# Tuning a nanobody against a DUF2087 protein

The target is a DUF2087 domain-containing protein from Proteinivorax: MNEIFETTQAQQEKIIKNYFEENEKLKLKQMPAKQKRKAVILKRIAEEFNPDSKYTEKEVNDLIENIYPDYVTIRRYLIEFGFMERTKDGSKYWIKR

The starting nanobody, numbered sequentially along the chain, is: QVQLVESGGGLVQVGGSLRLSCVVSGSISSVNNMGWYRQAPGKRREMVADIRGTGIIFYAGSVKGRFTISRDNAKKTSYLQMNNVKPEDTGVYYCRLLVGFEYWGQGTQVTVSS

Here is the predicted structure of the unmutated complex.
Amino acid sequence: MNEIFETTQAQQEKIIKNYFEENEKLKLKQMPAKQKRKAVILKRIAEEFNPDSKYTEKEVNDLIENIYPDYVTIRRYLIEFGFMERTKDGSKYWIKR
Amino acid sequence: QVQLVESGGGLVQVGGSLRLSCVVSGSISSVNNMGWYRQAPGKRREMVADIRGTGIIFYAGSVKGRFTISRDNAKKTSYLQMNNVKPEDTGVYYCRLLVGFEYWGQGTQVTVSS
Repeated sequence: MNEIFETTQAQQEKIIKNYFEENEKLKLKQMPAKQKRKAVILKRIAEEFNPDSKYTEKEVNDLIENIYPDYVTIRRYLIEFGFMERTKDGSKYWIKR
Repeated sequence: QVQLVESGGGLVQVGGSLRLSCVVSGSISSVNNMGWYRQAPGKRREMVADIRGTGIIFYAGSVKGRFTISRDNAKKTSYLQMNNVKPEDTGVYYCRLLVGFEYWGQGTQVTVSS
């Protein structure tokens, strides 16, 4: 059994459990300060998007706002961390494959 | 460790109903993406129904209006209510959990007979 792999996966699951509310809908409690933790919560948020769809900026904002009030910061992070891509003019966003 | 256990599969007559359940065990967030996929022999696994942590629900066109996905977050359980089943609904039904990592159950056989 590869303990390093299992511990890493378990750590990610623990971060998700700690930073999201345990209620009926996905809600982020707070944005973590450490980049590794940011990457984990951003990956989880990215999973809410349909990878086969393209979104307008408003659609991205609206989806993220259901999760966290500062949707601008999350949207920027999703691009910066490489989970989403967008057109140069910001007219379309999509999940990076 | 996370485990998914499907139940409720079996033999059902055309036009009948069947309810599948998937229980998640292990230390994981109760707010996750859960779905049901199916695979007929010789075909690839396809999405049947999916419910996201935000509450958004997707259905395959072939099951819309006949199947209903639901969840009970307190019980870590997803349900697939299959009504008015057809021969083409025959296959192995898999529960899928997505929360940073993708988890699959072992599958439960559904066989629709005339």

Every structure and binding outcome here is computed, not measured.

## 1. Tryptophan in place of Thr54

The nanobody's Thr54, in CDR2, hydrogen-bonds to the target's Glu48 and rests against Ile67. How would affinity compare with tryptophan here?

Predicted affinity is far lower, so the starting design remains the baseline. The model cannot place this mutant reliably on the target. The large ring probably does not fit, and it lacks threonine's hydroxyl.

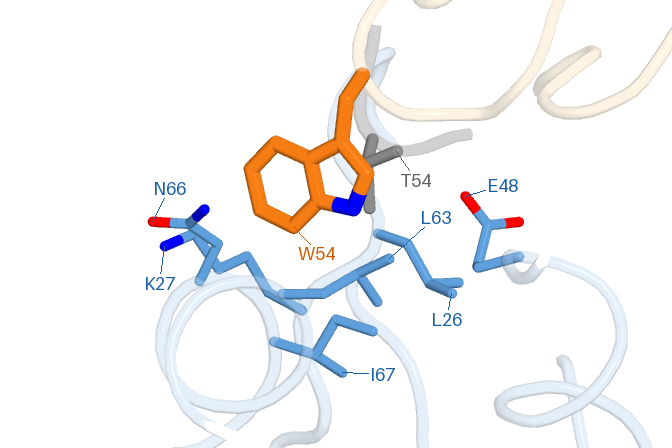
Tryptophan in place of Thr54 near the target's Glu48 and Ile67, with the old side chain gray, the new one orange and target residues blue. In every panel, a dashed line is a polar contact in that particular model; the text follows the consensus of the predictions, so the two can differ.

## 2. Leucine in place of Tyr103

Tyr103 in CDR3 hydrogen-bonds to Gln9 and Glu13 on a target helix. Should we expect leucine to bind less well?

Yes, weaker binding is predicted. Leucine makes no lasting contact, although the nanobody's Phe101 now touches Glu13. This polar patch likely needs tyrosine's reach and hydroxyl, so tyrosine stays.

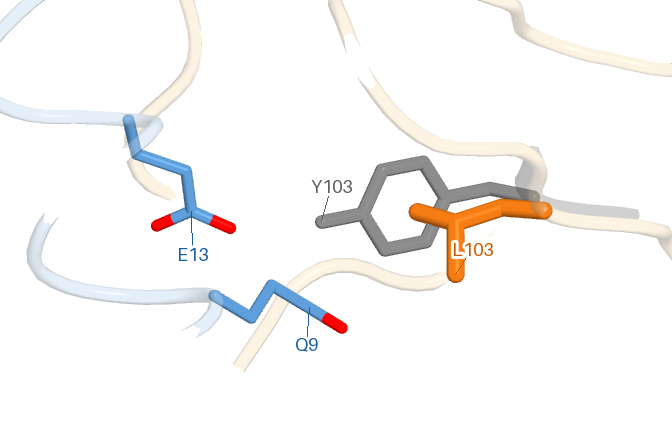
Leucine in place of Tyr103, with the target's Gln9 and Glu13.

## 3. Alanine in place of Val31

Val31 in CDR1 leans on a target loop at Asn23, Lys25 and Leu26. Does alanine make binding more or less favorable?

Binding becomes more favorable in the model, and this mutant is the new baseline. Ala31 sits against the target's Phe20, and its backbone hydrogen-bonds to Arg44. The nanobody's Ser27 and Ser29 also engage the target's Lys17, and Ser29 bonds to Glu22. A smaller side chain seems to let CDR1 settle closer.

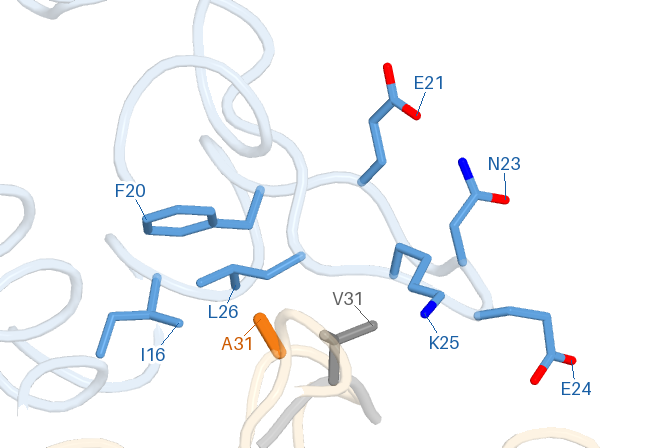
Alanine in place of Val31, with the target's Phe20, Asn23, Lys25 and Leu26.

## 4. Threonine in place of Gly53

Gly53 in CDR2 uses its backbone to hydrogen-bond with the target's Glu48 and the backbone of Leu26. Is the threonine mutant a stronger binder?

No, it is predicted to be far weaker, and glycine stays. Thr53 bonds to the backbone of the target's Glu24 instead, while the nanobody's Ser29, Ser30 and Asn33 lose contacts. The added side chain probably prevents the close approach that glycine allows.

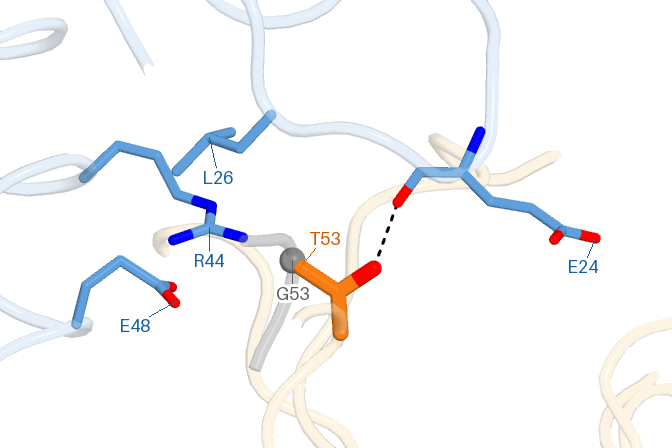
Threonine in place of Gly53, with the target's Glu24, Leu26 and Glu48.

## 5. Threonine in place of Ser30

Ser30 in CDR1 hydrogen-bonds to the target's Glu22 and the backbone of Asn23. Does threonine leave binding better or worse?

Neither: modelled binding looks about equal, and the baseline stands. Thr30 keeps the bonds to Glu22 but not the one to Asn23. The hydroxyl that serine and threonine share may be what counts.

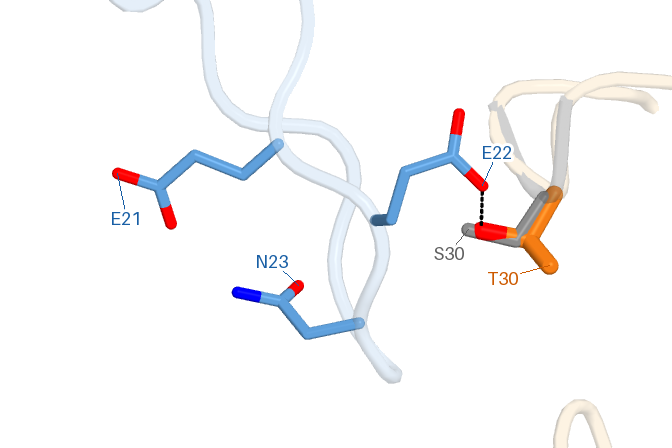
Threonine in place of Ser30, with the target's Glu22 and Asn23.

## 6. Alanine in place of Gly53

Alanine adds just a methyl group where Gly53 bonds to the target's Leu26 and Glu48. Is binding predicted to drop?

Yes, sharply, and no dependable bound structure emerges. Together with the threonine mutant, this suggests that the site has no room for a side chain, or needs a backbone shape that glycine adopts most easily. Glycine stays.

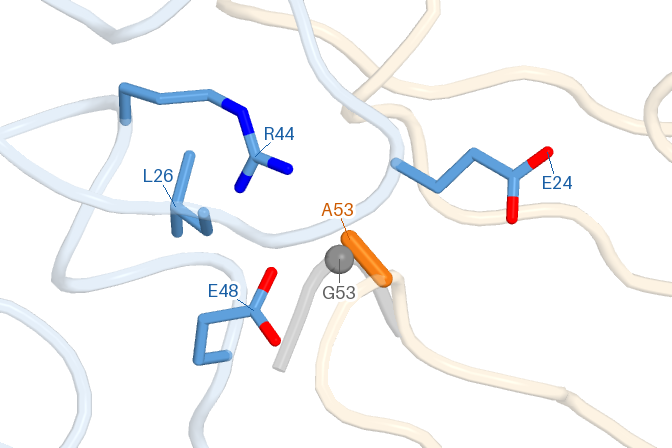
Alanine in place of Gly53, with the target's Leu26 and Glu48.

## 7. Lysine in place of Arg52

Arg52 in CDR2 lies against the target's Glu48 and hydrogen-bonds to the backbones of Glu47 and Glu48. How would affinity compare with lysine?

Predicted affinity is higher, and lysine joins the baseline. Lys52 still rests on Glu48 and bonds to the Glu47 backbone, keeping a positive charge beside these acidic residues. Its other backbone bond is gone, as are bonds from the nanobody's Ser27 to Lys17 and Ser30 to Asn23, so the contacts do not explain the gain.

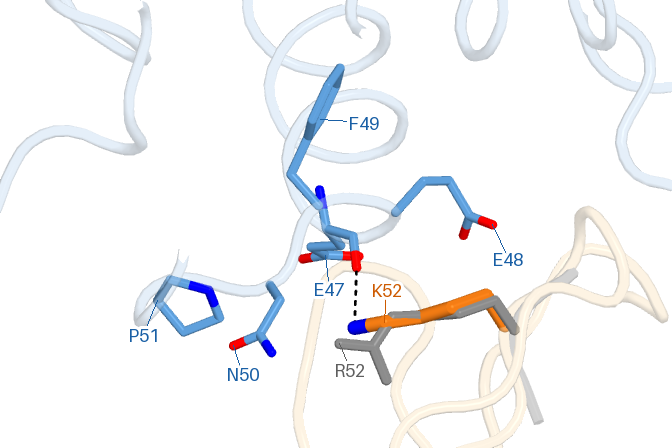
Lysine in place of Arg52, with the target's Glu47 and Glu48.

## 8. Leucine in place of Gly100

Gly100 in CDR3 offers only a backbone hydrogen bond to the target's Lys43. Would we expect weaker binding with leucine?

No, better binding is expected, and this change is carried forward. Leu100 nestles among the target's Gln12, Ile16, Lys43 and Arg44, with its backbone bonded to Glu47. The nanobody's Ser27 regains Lys17, and Phe101 touches Gln12. Leucine probably fills a gap between helices, lined by isoleucine and the greasy stems of lysine and arginine.

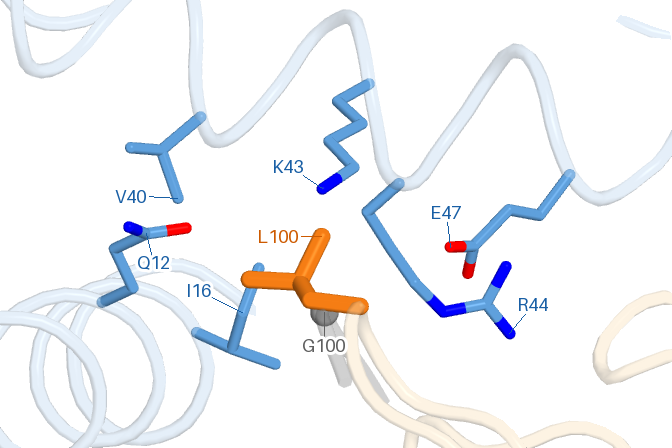
Leucine in place of Gly100, with the target's Gln12, Ile16, Lys43, Arg44 and Glu47.

## 9. Histidine in place of Phe101

Phe101 in CDR3 lies across the target's Gln9 and Gln12. How does histidine affect the favorability of binding?

It is essentially unaffected in the model, so phenylalanine stays. His101 touches Gln9 but not Gln12, suggesting that the latter contact contributes little.

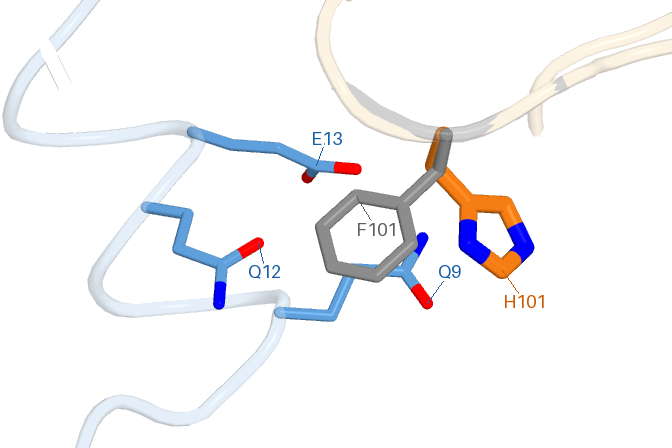
Histidine in place of Phe101, with the target's Gln9 and Gln12.

## 10. Methionine in place of Ala31

Ala31 touches the target's Phe20 and bonds through its backbone to Arg44. Does methionine make a stronger binder?

No, the prediction is a much weaker one, and alanine stays. Met31 keeps those contacts and reaches Leu26, but the nanobody's Ser27 and Ser29 lose the target's Lys17, and Ser30 loses its backbone bond to Glu22. As valine also suggested, bulk here seems to hold CDR1 away from the target.

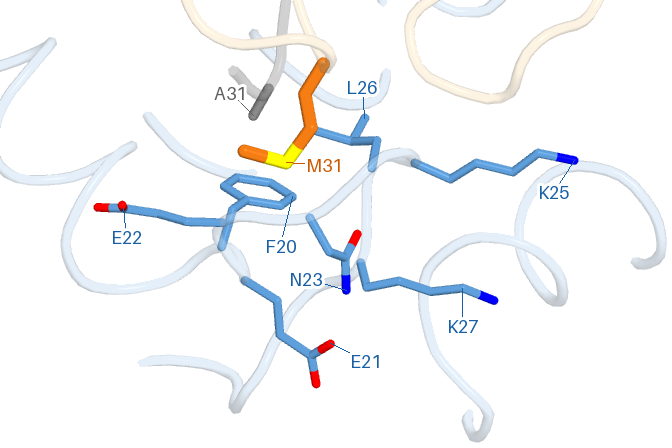
Methionine in place of Ala31, with the target's Phe20, Glu22 and Leu26.

## 11. Arginine in place of Leu100

Leu100 sits among the target's Gln12, Ile16, Lys43 and Arg44, its backbone bonded to Glu47. Is binding better or worse with arginine?

Worse, by prediction, so leucine is kept. Arg100 bonds to Gln12 and touches Lys43 but gives up Ile16, Arg44 and Glu47. Elsewhere, the nanobody's Val99 and Phe101 pick up the target's Glu13, while Ser27, Ser30 and Thr54 lose contacts. A positive charge likely suits this partly greasy, positively charged site poorly.

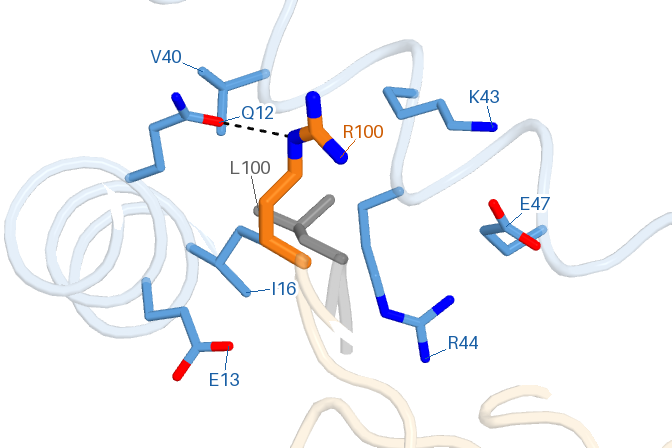
Arginine in place of Leu100, with the target's Gln12, Ile16, Lys43 and Arg44.

## 12. Tyrosine in place of Phe101

Tyrosine adds a hydroxyl to the ring that rests on the target's Gln9 and Gln12. Is binding predicted to fall?

No, it is predicted to stay level, and the baseline is unchanged. Tyr101 keeps the packing and hydrogen-bonds to Gln12, a bond that may merely replace one to water.

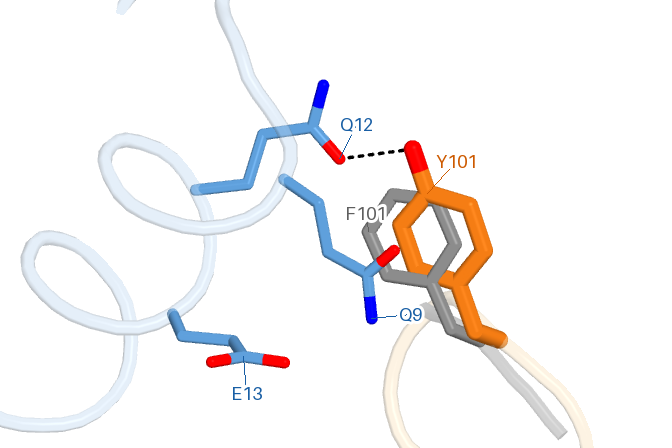
Tyrosine in place of Phe101, with the target's Gln9 and Gln12.

## 13. Tryptophan in place of Phe101

Imagine tryptophan's larger ring where Phe101 meets the target's Gln9 and Gln12. How would affinity compare?

Computed affinity is roughly unchanged, so the change is not adopted. Trp101 lies against Gln9 and hydrogen-bonds to Gln12. There appears to be room here, but little reward for filling it.

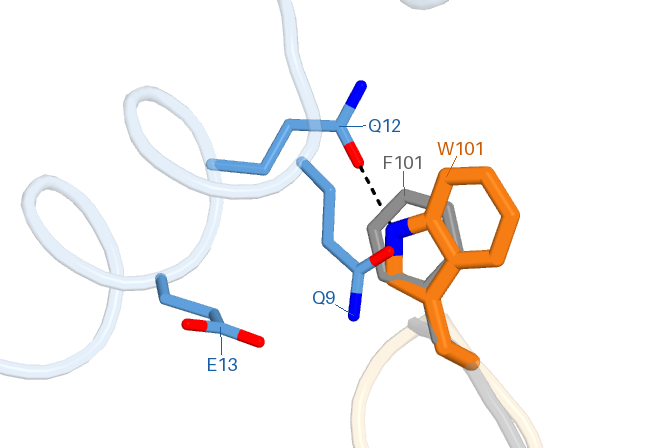
Tryptophan in place of Phe101, with the target's Gln9 and Gln12.

## 14. Tryptophan in place of Ile28

Ile28 in CDR1 only grazes the target's Glu13 and Lys17. Should we anticipate weaker binding with tryptophan?

Yes, the model gives weaker binding, and isoleucine stays. Trp28 finds no stable partner. The nanobody's Ser27 and Ser29 lose Lys17, and Ser30 loses its backbone bond to the target's Glu22. The ring probably unsettles the surrounding loop.

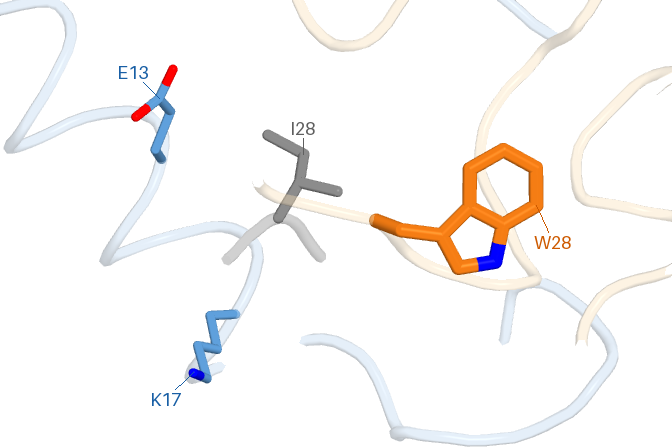
Tryptophan in place of Ile28, with the target's Glu13 and Lys17.

## 15. Tyrosine in place of Phe58

Phe58 in CDR2 rests on Asn50 in a target loop. What does tyrosine do to the favorability of binding?

Predicted favorability hardly moves, and the baseline holds. Tyr58 keeps the Asn50 contact and hydrogen-bonds to the target's Tyr55, but that bond apparently adds little.

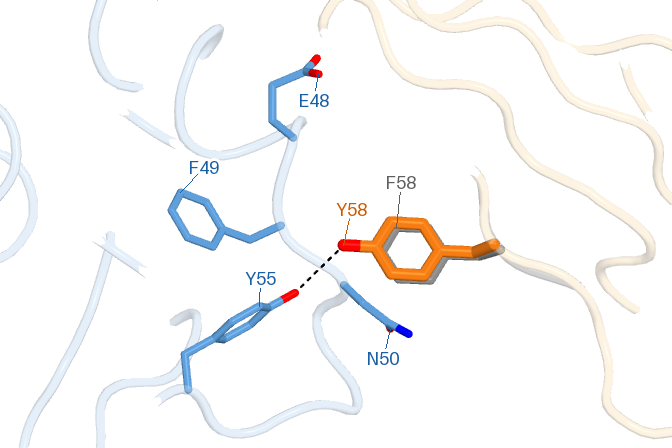
Tyrosine in place of Phe58, with the target's Asn50 and Tyr55.

## 16. Arginine in place of Phe101

Arginine puts a flexible, charged chain where Phe101 covers the target's Gln9 and Gln12. Is this mutant a stronger binder?

No, it is predicted to bind about as well, and phenylalanine remains. Arg101 touches and hydrogen-bonds to Gln9, while the nanobody's Tyr103 loses its bond to that residue. The exchange may roughly cancel out.

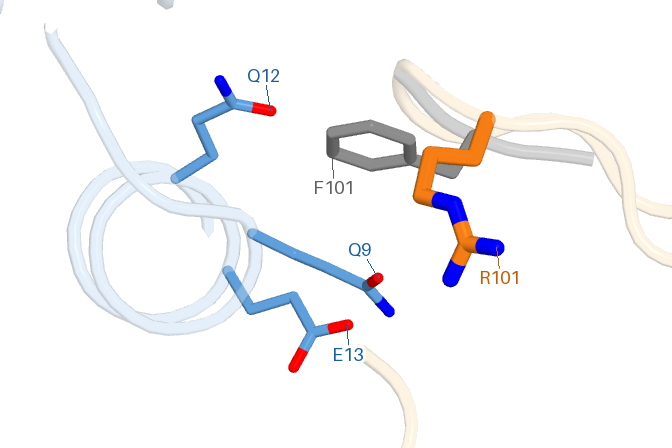
Arginine in place of Phe101, with the target's Gln9 and Gln12.

## What this target wants

The best design carries alanine in place of Val31, lysine in place of Arg52 and leucine in place of Gly100. It is predicted to bind far better than the start, with a confidently modelled interface.

Its sequence is: QVQLVESGGGLVQVGGSLRLSCVVSGSISSANNMGWYRQAPGKRREMVADIKGTGIIFYAGSVKGRFTISRDNAKKTSYLQMNNVKPEDTGVYYCRLLVLFEYWGQGTQVTVSS

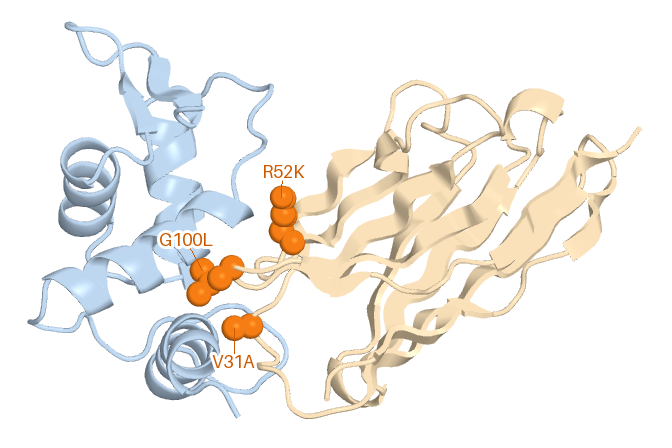
The final complex, with the target pale blue, the nanobody pale orange and the side chains that differ from the start as orange spheres.

In CDR1, the predictions favor a small side chain at position 31, against the target's Phe20, and accept serine or threonine at 30, beside Glu22. The nanobody's Asn33, never varied, bonds to the target's Arg44, Glu47 and Glu48.

In CDR2, they favor lysine at 52, glycine at 53 and threonine at 54, all gathered around the target's Glu48. In CDR3, they favor nonpolar leucine at 100, against the target's Ile16, Lys43 and Arg44, and tyrosine at 103 to bond with Gln9 and Glu13. Position 101 tolerates every side chain tried, and 58 takes either phenylalanine or tyrosine.

The changes to avoid, according to the predictions, are added bulk at nanobody positions 28, 31 and 54, a side chain at 53, a positive charge at 100 and trading away the polar ring at 103.